# Side-chain replacements in a minibinder for a glyoxalase-like protein

The surface this binder covered in the models had two neighbouring parts. One was a largely hydrophobic helical stretch that ran into a loop. The other was a patch of strands and loops where greasy and polar side chains mixed. Both belong to our target, a glyoxalase-like domain-containing protein.

Target sequence: MTETNEPAETAETADTPRTAETPAPATPAPLHWKLVIDCANPQSQADFWAAALHYAVEDNSAFIERLLELGAVPREAVVEFHARLAFRDLVAVRHPDDPYDQDSGTGLGRRLLFQRVPEAKTGKNRLHLDLHPAAGEREGEVERLERLGASVLRRVKEPGGEWVVMADPEGNEFCVQ

Starting binder, 65 residues in three helices: GPPTEADIRLYKDVSRMIANFHELNGFRGMTDQEVIDSASDSFKGSDEHRQAWRRILEEEFERSR

Every structure and outcome here was computed rather than measured, with the effect of each replacement judged from the modelled interface.

At the start, the binder's first helix laid M17, I18 and F21 against target F63, while its N25 hydrogen-bonded to target T106 and R111. Binder Y11, V14, F43 and W53 gathered around target L70. Each variant was built on the best design so far, which I'll call the baseline.

## A39->S

Let's begin in the binder's second helix, where A39 rested against target A72. The A39->S variant showed better predicted binding and became the baseline.

Serine hydrogen-bonded to the backbone of A72, and nearby binder S42 picked up a bond to the backbone of target G71, although it lost some packing. A small hydroxyl probably suited this spot because it could reach the loop's exposed backbone without needing much room.

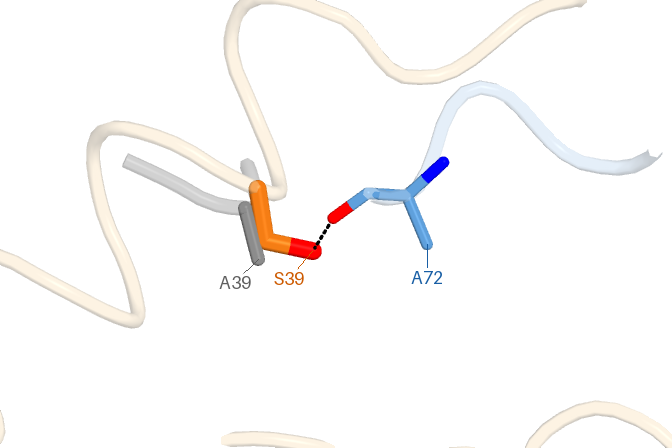
A39->S beside target A72, with the old side chain in gray, the new one in orange and target residues in blue. Throughout, dashed lines are the polar contacts of just the one model drawn; the text counts only contacts that most of the models share.

## L10->Q

In the first helix, binder L10 only grazed target R66 and L70. All told, the L10->Q variant was predicted to bind more strongly, so the glutamine was carried forward.

It too made only glancing contact, with target E69 and L70, while binder Y11 regained packing on L70 that it had lost with A39->S. A polar residue may suit this charged rim better than leucine, but the contacts offered no clear explanation.

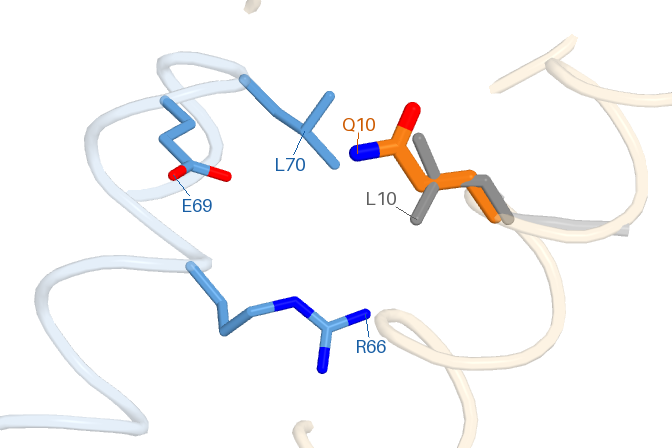
L10->Q with target R66, E69 and L70.

## S38->T

Binder S38, in the second helix, lay just within reach of target P74. Computed binding strength for the S38->T variant seemed about level with the baseline, which kept its serine.

Threonine, with its extra methyl group, did pack against the proline. Apparently that small addition at the edge counted for little.

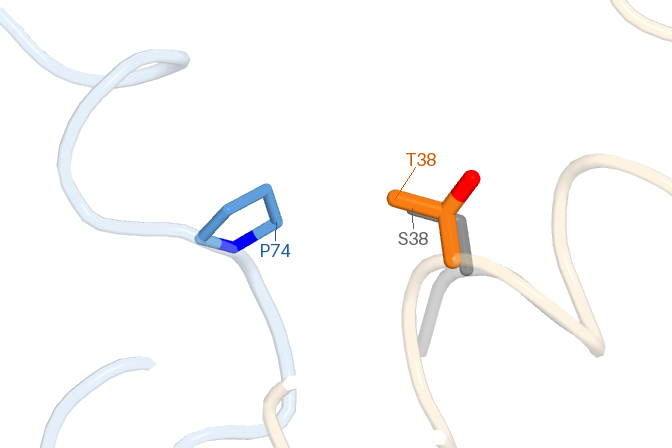
S38->T next to target P74.

## M17->Q

Back in the first helix, binder M17 leaned on target F63 and D103. What M17->Q did, basically, was leave predicted binding as it was, and the baseline stood.

Glutamine preserved that packing and added a hydrogen bond to target R66. A polar group gives up bonds to water when it enters an interface, so this may have been an even trade.

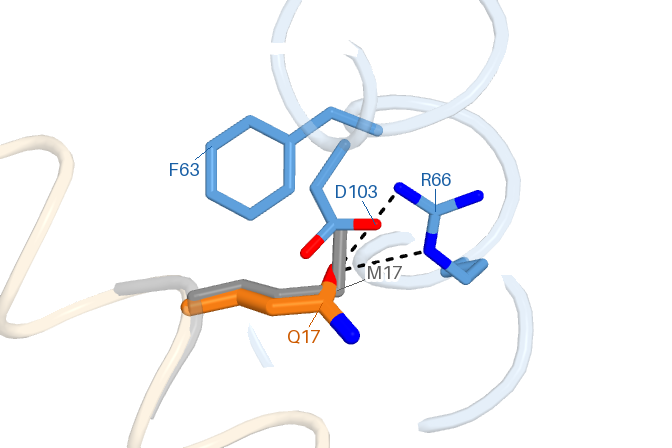
M17->Q among target F63, R66 and D103.

## E23->I

Binder E23, also in the first helix, had no lasting contact with the target. With E23->I included, the binder was expected to track the baseline closely, and the replacement was not kept.

Isoleucine found no partner either, and binder F27 slipped off target F87. Swapping charge for grease presumably mattered little because this position lay outside the interface.

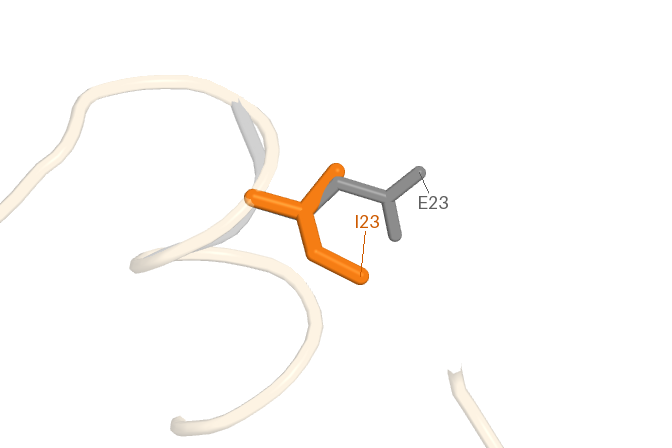
E23->I, with no target residue near enough to be drawn.

## W53->F

From the third helix, binder W53 reached target L70 and A72. The W53->F variant showed essentially unchanged binding in the model, so tryptophan stayed.

Phenylalanine covered the same residues, while binder S42 exchanged its bond to target G71 for packing on V73. A smaller aromatic ring seemed sufficient here.

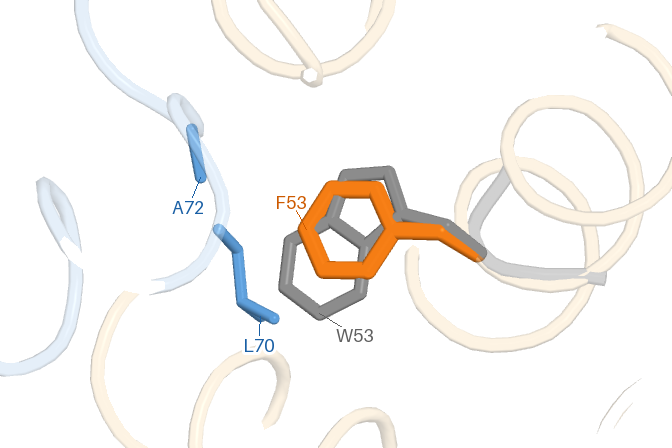
W53->F against target L70 and A72.

## S42->M, F43->M and W53->L

Now consider three binder positions together. S42, in the second helix, bonded to the backbone of target G71 and touched P74. F43, in the following loop, packed on L70 and made a backbone-to-backbone bond with G71, while W53 covered L70 and A72. All told, this variant was predicted to bind far more weakly and was set aside.

The methionines still packed, M42 on target V73 and P74 and M43 on L70, but the bonds to G71 vanished and L53 lost steady contact. Binder S39 and K44 also lost their bonds to the backbone of target A72 and L68. Greasy contact probably could not stand in for that network, though no single replacement can be blamed.

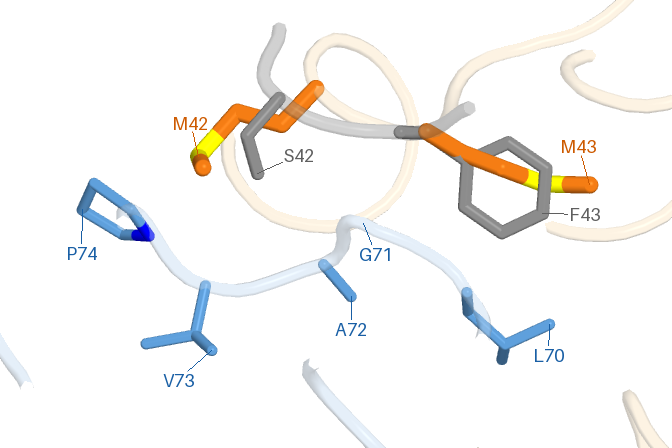
S42->M and F43->M along target L70, G71, A72, V73 and P74.

## M17->Q, R28->G and S38->R

Here binder M17 again started against target F63 and D103. R28, in the loop after the first helix, now only brushed L90 and Q115, and S38 skimmed P74. Predicted binding strength for this variant seemed higher than for the baseline, and all three replacements were carried forward.

Q17 again bonded to target R66, R38 packed on P74, and G28 stayed marginally in touch with Q115. Arginine's long stem may have covered the proline well, or glycine may have relaxed the loop. Since M17->Q alone had made little difference, the gain probably involved the other replacements or the combination.

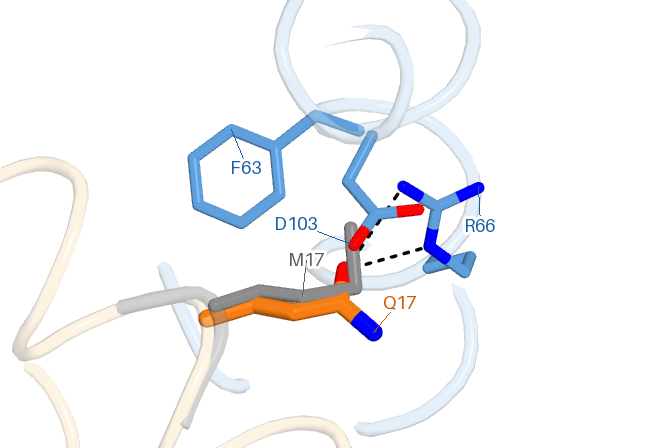
M17->Q, one of this variant's replacements, with target F63, R66 and D103.

## F21->M, F43->L and K44->R

Binder F21 sat in the first helix among target F63, F87, L90 and S104, and F43 held L70 and G71. Its loop neighbour K44 packed on those same residues and bonded to the backbone of L68 and L70, close to the like charge of target R75. What this trio did, basically, was sharply reduce predicted binding, and the baseline stood.

The binder could no longer be placed reliably, so there were no new contacts to read. Removing an aromatic ring from each part of the site may have loosened both, but the arginine's share is unknown.

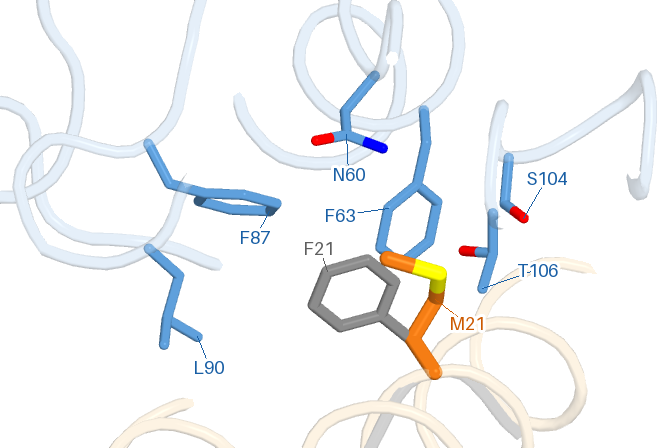
F21->M with target N60, F63, F87, L90, S104 and T106.

## S39->Y

Binder S39, you'll recall, hydrogen-bonded to the backbone of target A72. With S39->Y included, the binder was expected to underperform the baseline, so serine stayed.

Tyrosine gave up that bond and packed on target L67 instead, while binder R38 came off P74 and F21 off L90. Tyrosine has a hydroxyl too, but likely carried it too far out. Alanine, serine and tyrosine together suggested a preference for something small and polar.

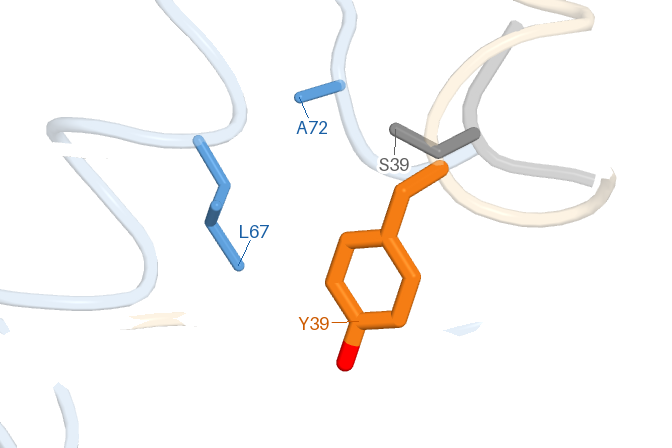
S39->Y with target L67 and A72.

## N25->L, S39->K and F43->Y

Near the end of the first helix, binder N25 packed on target L90 and bonded to T106 and R111. Across the site, S39 bonded to A72, and F43 engaged L70 and G71. The variant replacing all three showed much poorer predicted binding and was dropped.

No dependable binding arrangement emerged. Leucine cannot make asparagine's side-chain bonds, lysine is far longer than serine, and tyrosine adds a hydroxyl at a greasy contact. Any of these could have contributed.

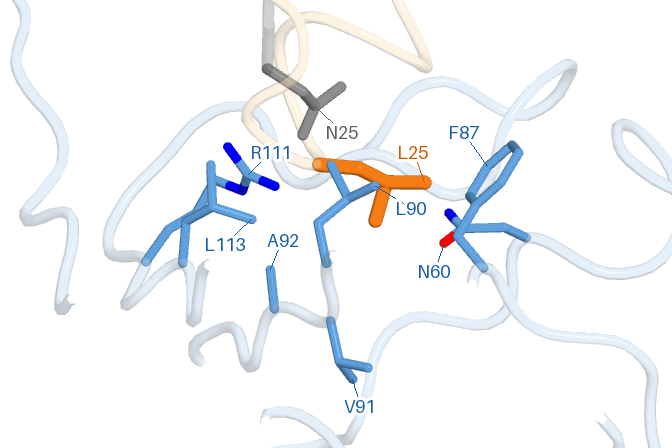
N25->L, overlaid on the earlier design's pose, with target N60, F87, L90, V91, A92, R111 and L113.

## N25->F

This variant changed binder N25 alone, the residue that touched target L90 and bridged T106 and R111. All told, the N25->F variant was computed to bind much more weakly, and asparagine was retained.

Phenylalanine made none of those bonds and merely grazed target K34 and L113. Binder F21 also lost L90, and R38 lost P74. With only one replacement to consider, we can infer that this polar spot suited a compact hydrogen-bonding group far better than a bulky ring.

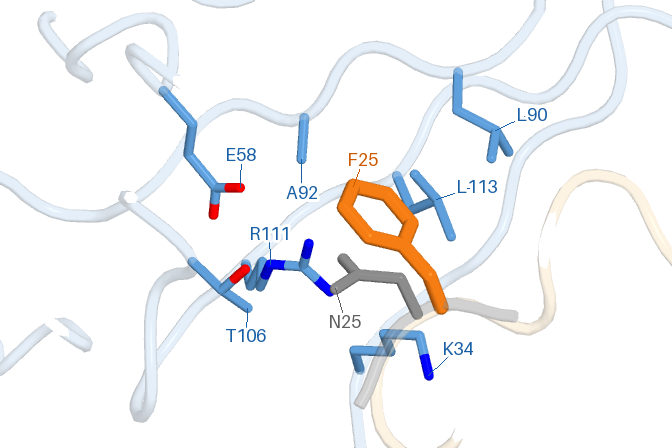
N25->F among target K34, E58, L90, A92, T106, R111 and L113.

## I18->F

Midway along the first helix, binder I18 packed on target F63 and L67. Modelled binding strength for the I18->F variant seemed on a par with the baseline, which was left alone.

The ring kept those partners and reached V73, but binder Q10 and W53 lost their packing on target L70. There appeared to be room for a larger hydrophobe, with gains and losses perhaps cancelling.

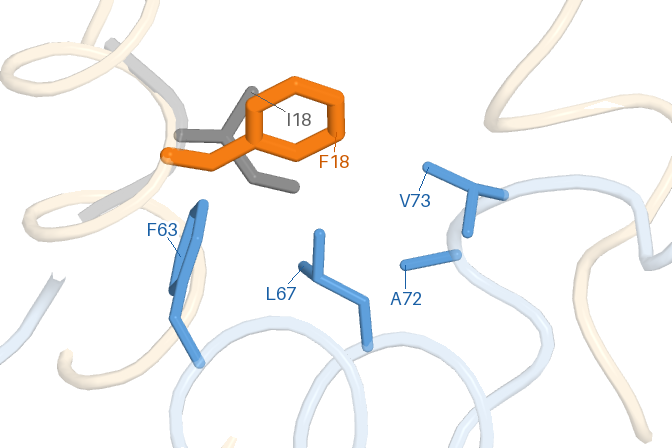
I18->F with target F63, L67, A72 and V73.

## K44->L

Binder K44 lay against target L70 and G71, bonding to the backbone of L68 and L70, with positive R75 nearby. What K44->L did, basically, was leave predicted binding about where it was, so lysine remained.

Leucine lost the bond to L68 but kept the packing and the backbone-to-backbone bond with L70. Relief from charge repulsion may have offset the loss, or the main chain may simply have mattered most.

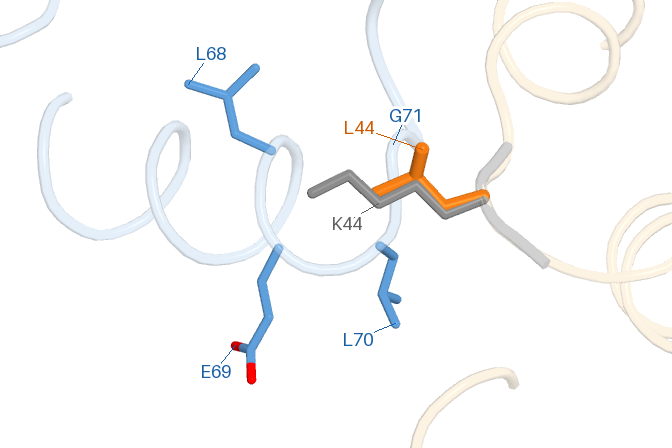
K44->L beside target L68, E69, L70 and G71.

## F21->E, N25->E and F27->M

Binder F21 nestled among target F63, F87, L90 and S104, N25 bonded to T106 and R111, and F27, in the loop beyond, rested on F87. With these three replacements included, the binder was expected to fall far below the baseline, and none was kept.

The binder shifted on the target. E21 still touched F63 and bonded to T106, while E25 formed a salt bridge with R111 but sat near the like charge of target E58. M27 scarcely reached L90. The new polar contacts probably could not repay the lost aromatic packing and the added repulsion.

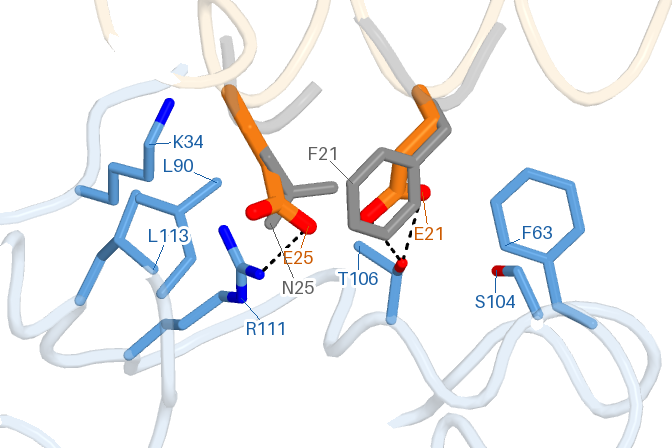
F21->E and N25->E with target K34, F63, L90, S104, T106, R111 and L113.

## Y11->H, Q17->R and R38->Y

In the first helix, binder Y11 packed on target L70, and Q17 touched F63 and D103 while bonding to R66. In the second, R38 lay on P74. This variant showed far poorer computed binding, leaving the baseline in place.

H11 had no consistent contact, R17 traded the R66 bond for a salt bridge with D103, and Y38 stayed on P74. Elsewhere, binder I18 lost target F63, F21 lost L90 and F43 lost L70. That erosion of hydrophobic packing may explain the drop, though I can't assign it to one replacement.

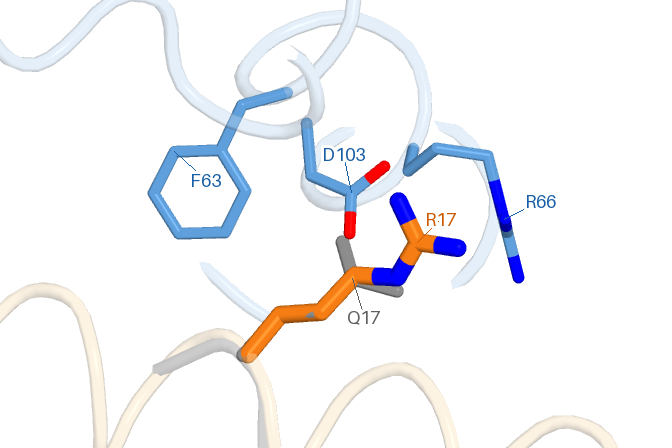
Q17->R with target F63, R66 and D103.

## The design and its target

The best design overall carried L10->Q, M17->Q, R28->G, S38->R and A39->S. Its interface was confidently modelled, and it was predicted to bind far better than the starting binder.

Final sequence: GPPTEADIRQYKDVSRQIANFHELNGFGGMTDQEVIDRSSDSFKGSDEHRQAWRRILEEEFERSR

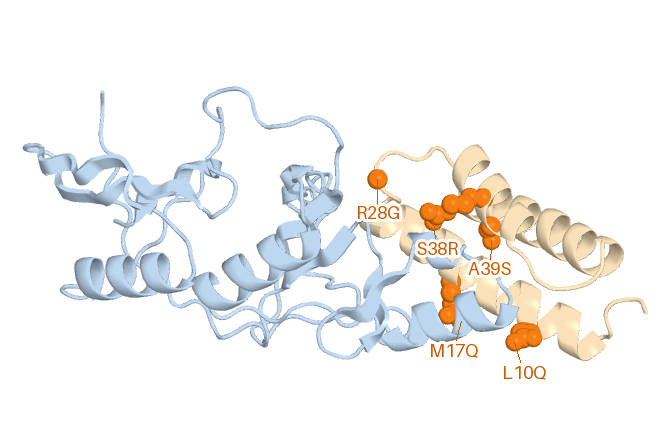
The whole final complex, with the target in pale blue, the binder in pale orange and side chains that differ from the start as orange spheres.

So what does this target want? The predictions favored hydrophobic cover over target F63, F87 and L90, supplied by binder I18, F21 and F27, and around target L70, supplied by Y11, V14, F43 and W53. Phenylalanine served about equally well at binder positions 18 and 53. Keeping the rings at 11, 21 and 43 looked prudent, although those were only ever replaced in combinations.

They also favored well-placed hydrogen bonds: asparagine at binder position 25 for target T106 and R111, serine at 39 for the backbone of A72, and S42 with the main chain of 43 and 44 along G71 and L70. At the rim, glutamine was preferred to leucine at binder position 10, while positions 17, 23, 38 and 44 tolerated the single replacements tried.

Finally, the predictions argued against bulky rings at binder positions 25 and 39, and against giving up established packing or backbone bonds for a new salt bridge or extra grease.